# Editing a minibinder against a bacterial DUF6922 domain-containing protein

Target, a bacterial DUF6922 domain-containing protein: MSTSDKELIHQFSDYLFWDVDRTNLDTERSKVYIIDRVLSHGMLSDWFLIKKIYGNKSIRDVALNLRYLDKYALAFCSAYFGEPIQHFRCYTHTQSNPGHWNY

Starting binder: SEELKAQIAELVQEMAESLKKADPEQRDDAAFFALRFIARNQPRVGRSLEIRLDDNGRVTAVNVGEGKRRLRLTFKTSDDEERTVELEVPRQ

The predicted pose of the binder on its target:
């Protein structure tokens, strides 16, 4: 793990990774975990940080495949990335399970 | 505060085209999420925020103040309707 990678991990809000040891995080291996946490719990600075690290295409691809996004995060990703809401895995999962609406 | 205003303007500017064209069912929810990014982990002092977009989707006002713990985003849709989305910021 590079020194640059450790510096990037420490730039995220302290509260964001409360359940893990930050020294075990890696921007490449932990990409899905980090993006998920930023979309669900991050603040504005965390959002701009994942944009810098990963770029919009990578964030879009991760978001499309997450099993769960709350309805606000789903709407945001759909609008921001220009993807129909029906393309998101979490939307299809919600439709199969209507008692667990997150849209 | 000036750094925060710049980040708010950038986020809203990047979303402007999408919010104008978004499906009505998701449009307000997407705007609400942007406000949530802004509001999350606010200090113990509440704040209010008003963001307005012009007809070209450019941010024309970003005001962040003390007070009522309310964030507001006002924008126009492609149908030339003005929409306002509000978020009440919960206490930490």

Every structure and binding outcome here is a computed prediction, not a measurement.

(1) D29V is predicted to destabilize the complex severely. The binder's Asp29, on helix 2, rests against target Tyr72, but with valine the binder cannot be placed reliably. Valine removes a charge and is a poorer fit for a polar setting, so a short acidic side chain may suit this site. The starting design remains the current lead.

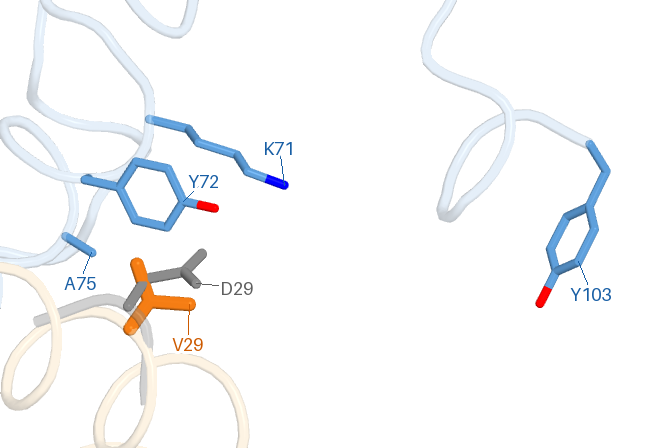
D29V beside target Lys71, Tyr72, Ala75 and Tyr103, with the old side chain gray, the new one orange and target residues blue. Dashes in these pictures mark polar contacts in a single prediction; the text counts only contacts that most of the models share.

(2) With E10A, E25Q, D29P and R36Y, the modelled interface deteriorates sharply. In the current lead, Glu10 touches target Phe48, Asp29 touches target Tyr72, and Arg36 forms a salt bridge with target Asp70, while Glu25 has no consistent partner. The variant has no dependable binding position. Proline may disrupt helix 2, and tyrosine cannot replace the salt bridge, but neither effect is isolated.

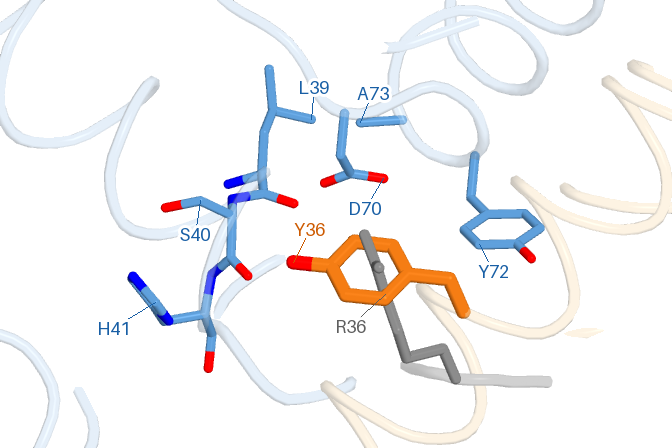
R36Y, with the variant overlaid on the earlier design's pose, near target Leu39, Asp70 and Tyr72.

(3) F32R improves the modelled interface and becomes the current lead. Both side chains lie against target Tyr72, so the contacts alone do not explain the gain. Arginine may offer the ring a cation–π interaction while tolerating water better than phenylalanine.

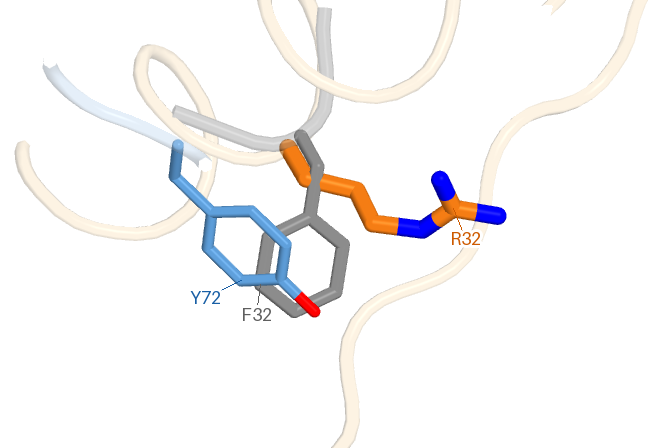
F32R beside target Tyr72.

(4) F37L is predicted to stabilize the complex and is carried forward. Leucine keeps phenylalanine's contacts with target Met43, Leu44 and Trp47, including the main-chain hydrogen bond to Leu44. Contact with target Gly42 disappears, as does binder Gln26's hydrogen bond to target Ser78. The smaller aliphatic side chain perhaps fits this hydrophobic patch more comfortably.

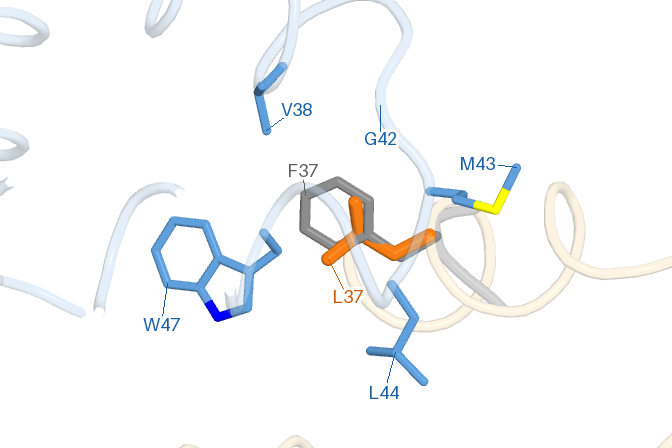
F37L among target Gly42, Met43, Leu44 and Trp47.

(5) Under S18N, Q26E and N41E, the modelled interface deteriorates, and the variant is dropped. Binder Asn18 preserves serine's hydrogen bond to the backbone of target Ala79. Glu26 trades contact with target Ile85 for a hydrogen bond to target Ser78. Glu41 keeps asparagine's target partners, Met43 and Leu44, and adds hydrogen bonds to Ser45. Extra hydrogen bonds need not help, possibly because drawing charged groups out of water has a cost.

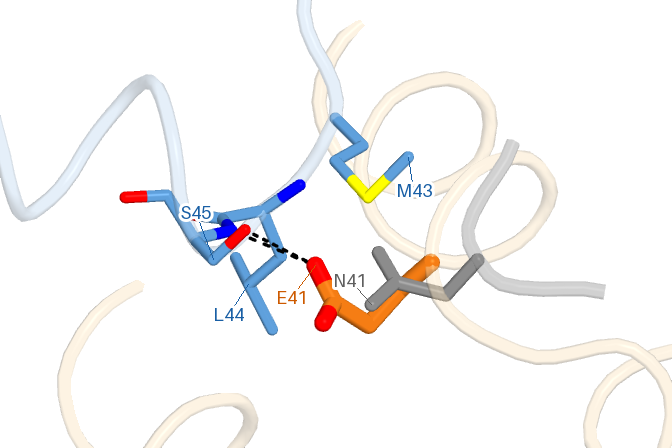
N41E beside target Met43, Leu44 and Ser45.

(6) Together, M15I, A22M and Q26E are predicted to destabilize the complex, so the current lead stands. Binder Ile15 adds target Tyr80 to methionine's contact with Phe76, and Met22 settles against target Ala79, which alanine only grazes. Glu26, however, nearly loses target Ala75 and Ile85. A charge may be unwelcome beside these nonpolar residues, as variant 5 also suggests.

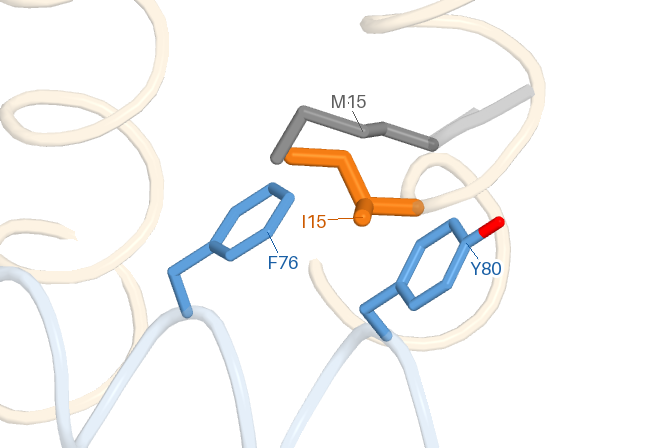
M15I beside target Phe76 and Tyr80.

(7) With A22M, N41E and D80G, the modelled interface improves, and all three edits join the current lead. Binder Met22 again reaches target Ala79. Glu41 lies against target Met43 and Leu44, replacing asparagine's hydrogen bond to the Leu44 backbone with bonds to Ser45. Binder position 80 has no lasting target contact before or after. The earlier setbacks with A22M and N41E both include Q26E, which casts suspicion on that edit without isolating it.

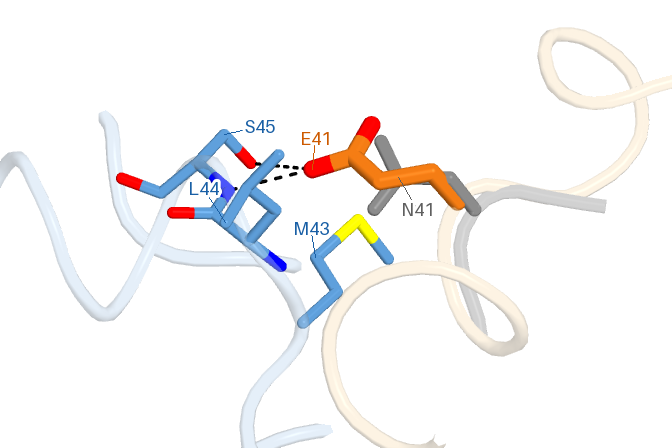
N41E with target Met43, Leu44 and Ser45.

(8) S18N, D29N, F33M and E41Q are predicted to destabilize the complex and are discarded. Binder Asn18 and Met33 keep their predecessors' partners, and Gln41 still hydrogen-bonds to target Ser45. Asn29 loses the salt bridge to target Lys71 and hydrogen bond to target Tyr103 that Asp29 makes in the current lead. Binder Glu14 also loses its salt bridge to target Lys51, so poorer charge pairing is a plausible cause.

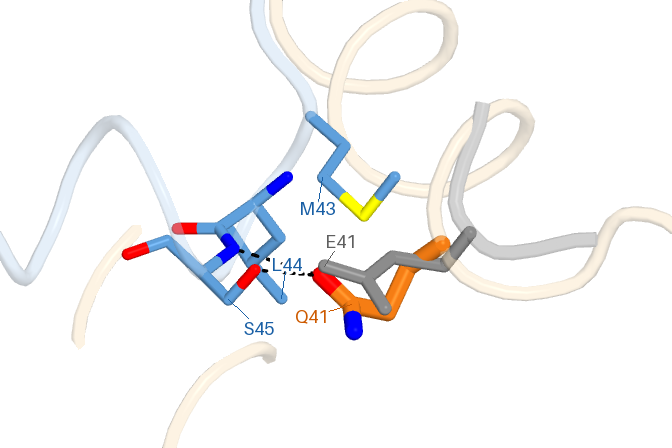
E41Q beside target Met43, Leu44 and Ser45.

(9) After E10I, A30G and I38M, the modelled interface deteriorates, and none is kept. Binder Ile10 still touches target Phe48 but lacks glutamate's salt bridge to target Lys51. Gly30 and Met38 only brush target Ala75 and Leu44, respectively, where alanine and isoleucine sit snugly. Each loss could contribute, and glycine may also loosen helix 2.

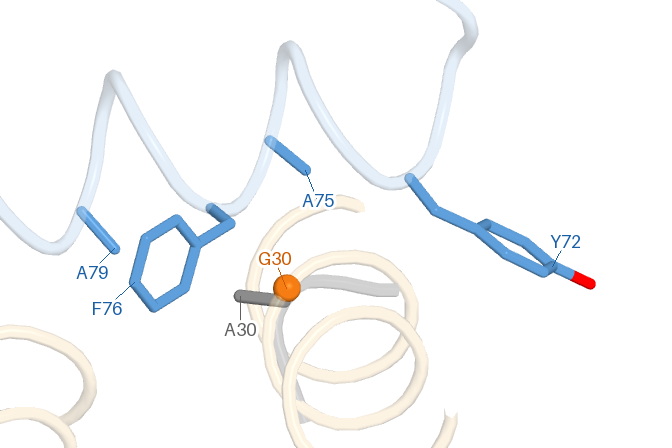
A30G near target Tyr72, Ala75, Phe76 and Ala79.

(10) P43A is predicted to destabilize the complex greatly and is rejected. Neither residue in this binder loop steadily contacts the target, yet binder Leu11 loses target Leu44 and binder Gln26 loses target Ile85. Proline restricts the backbone, so it may help position the binding helices from outside the interface.

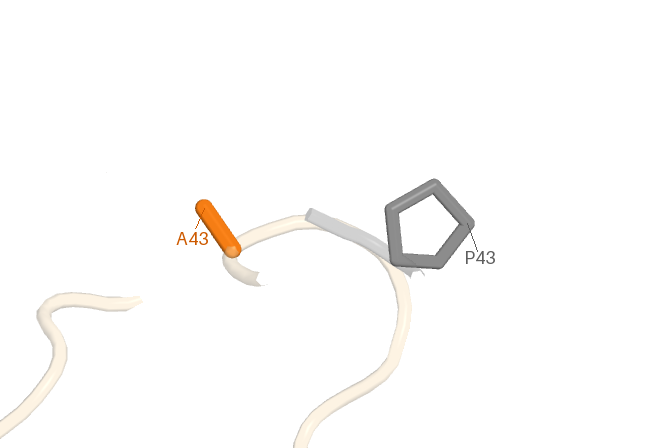
P43A, with the old binder overlaid on the new pose and no target residue near enough to draw.

(11) The variant with L11R, Q26S, D29E and F33M deteriorates markedly at the modelled interface and is set aside. Binder Leu11 spans target Leu44 and Phe76, whereas arginine swaps Phe76 for Phe48. Ser26 loses target Ile85, Glu29 loses the polar links to target Lys71 and Tyr103, and Met33 keeps phenylalanine's partners. Binder Gln7 and Glu10 also lose target Phe48. A charge at hydrophobic position 11 may unsettle helix 1, though the other edits could share the blame.

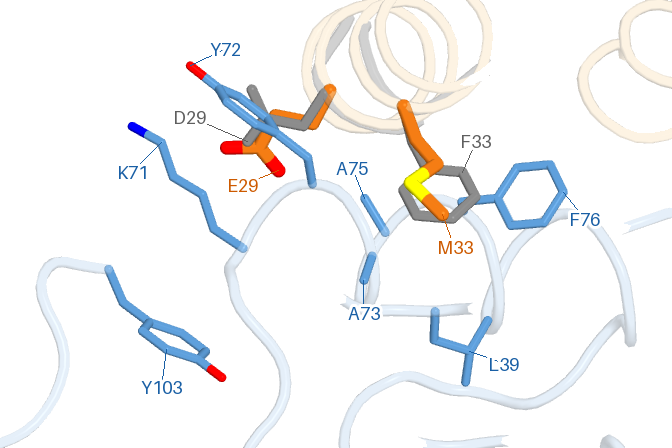
F33M and D29E near target Leu39, Lys71, Tyr72, Phe76 and Tyr103.

(12) V12I, M15I, L49V and D79N are predicted to stabilize the complex, and this variant becomes the current lead. Where binder Met15 touches only target Phe76, Ile15 also reaches Ala79 and Tyr80. The other edited positions make no consistent target contact. Broader hydrophobic packing is the visible explanation, but effects within the binder's fold cannot be excluded.

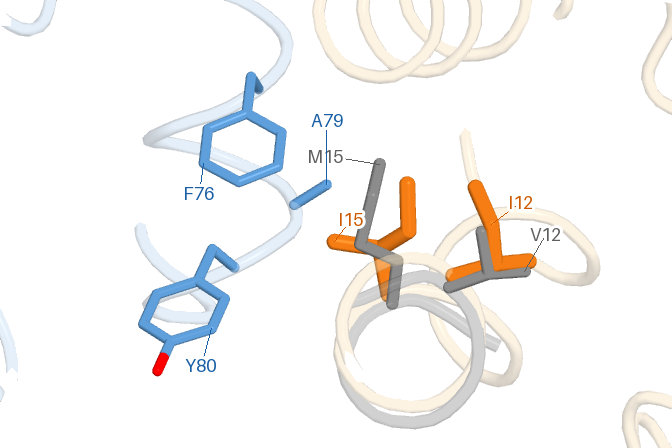
M15I and V12I with target Phe76, Ala79 and Tyr80.

(13) With S18T, R36M and L37K, the modelled interface deteriorates, leaving the current lead in place. Binder Thr18 keeps the hydrogen bond to target Ala79. Met36 touches target Tyr72 but gives up arginine's salt bridge to Asp70 and hydrogen bond to the Leu39 backbone. Lys37 gains hydrogen bonds to the target backbone while losing leucine's packing against target Leu44 and Trp47. The new bonds apparently do not repay these losses.

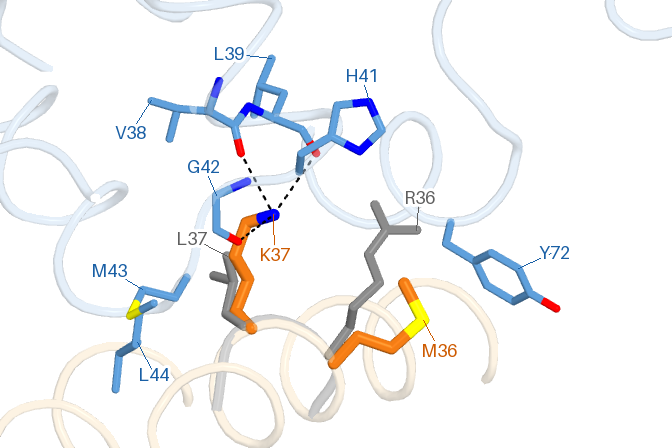
L37K and R36M near target Val38, Leu39, Gly42, Met43, Leu44 and Tyr72.

(14) L11I leaves the modelled interface about as good as before and is not adopted. Isoleucine retains target Leu44 and Phe76 and adds Trp47, while the binder's helix 2 gains contacts with target Tyr103. These additions bring no clear benefit, suggesting that either aliphatic side chain is sufficient.

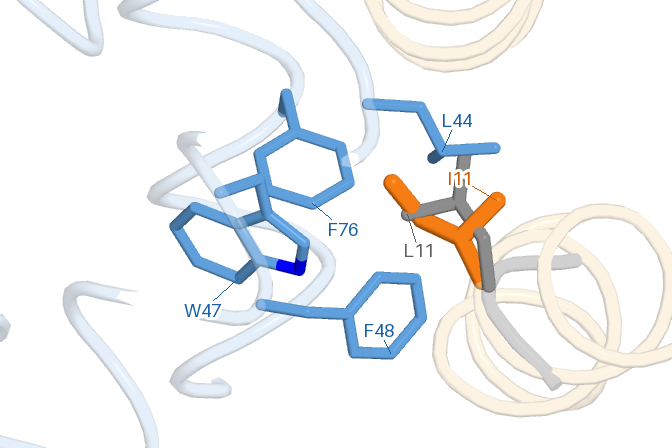
L11I among target Leu44, Trp47, Phe48 and Phe76.

(15) M22L is predicted to leave the stability of the complex essentially unchanged, so Met22 stays. Both residues rest on target Ala79. Binder Glu25 gains a salt bridge to target Lys71, while binder Ile15 loses target Ala79. Either hydrophobic side chain seems able to cover this spot.

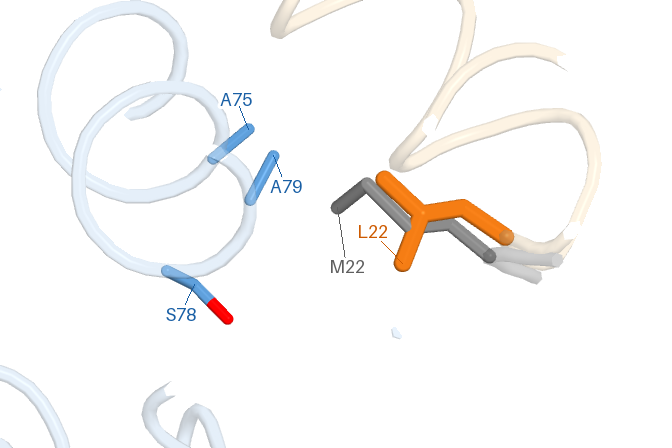
M22L beside target Ala75, Ser78 and Ala79.

(16) With F33L, the modelled interface holds roughly level, and the current lead keeps Phe33. Leucine retains target Tyr72, Ala73 and Phe76 but no longer reaches Leu39, while binder Ala34 gains contact with target Phe76. An aromatic ring therefore appears dispensable here.

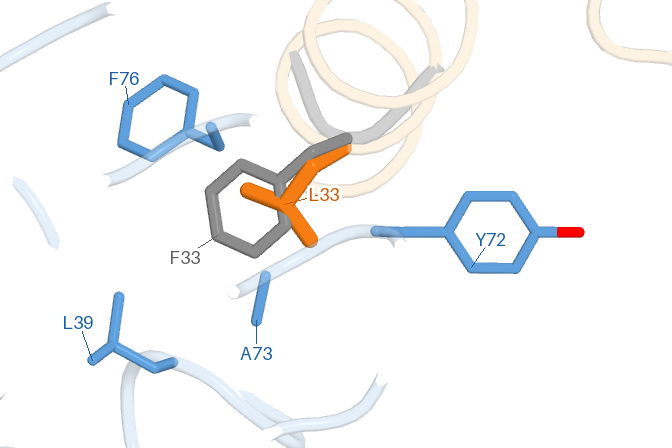
F33L among target Leu39, Tyr72, Ala73 and Phe76.

(17) L11Q, S18A and F33V are predicted to destabilize the complex severely and are not retained. The binder cannot be positioned reliably, so its new contacts are unknown. Gln11 puts a polar group where leucine meets target Leu44 and Phe76, and Ala18 lacks serine's hydroxyl for bonding to target Ala79. Val33 may be too short for the pocket that phenylalanine or leucine occupies. Any of these could contribute.

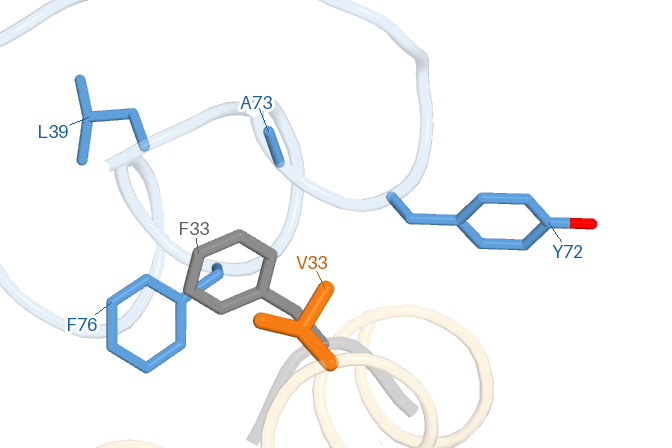
F33V with target Leu39, Tyr72, Ala73 and Phe76.

The best design overall is variant 12, whose complex is confidently modelled and predicted to be far more stable than the starting one. It carries V12I, M15I, A22M, F32R, F37L, N41E, L49V, D79N and D80G.

Final binder: SEELKAQIAELIQEIAESLKKMDPEQRDDAARFALRLIAREQPRVGRSVEIRLDDNGRVTAVNVGEGKRRLRLTFKTSNGEERTVELEVPRQ

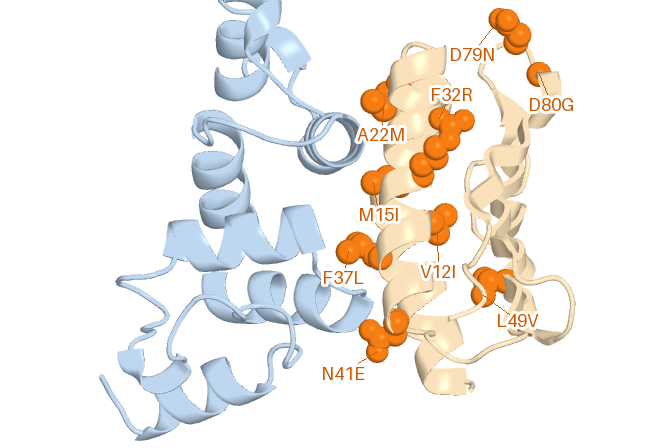
The whole final complex, with the target pale blue, the binder pale orange and side chains that differ from the start as orange spheres.

For this target, the predictions favor a hydrophobic face spread over two binder helices. Leucine or isoleucine at position 11 spans target Leu44 and Phe76, and phenylalanine or leucine at 33 meets target Tyr72, Ala73 and Phe76. At 37, leucine is preferred to phenylalanine against target Met43, Leu44 and Trp47. Binder Ile15 and methionine or leucine at 22 extend this face over target Ala79, although the gains at these positions come only alongside other edits.

Around that face, the predictions favor matched polar groups on the binder: Arg32 against target Tyr72, Arg36 paired with target Asp70, and Asp29 beside target Lys71 and Tyr72. Binder Ser18, Arg40 and Glu41 supply hydrogen bonds to the target backbone. The clearest edits to avoid are D29V and P43A. On the weaker evidence of combined edits, the predictions also disfavor polar or charged side chains at binder positions 11 and 37, glutamate at 26, glycine at 30 and loss of Arg36.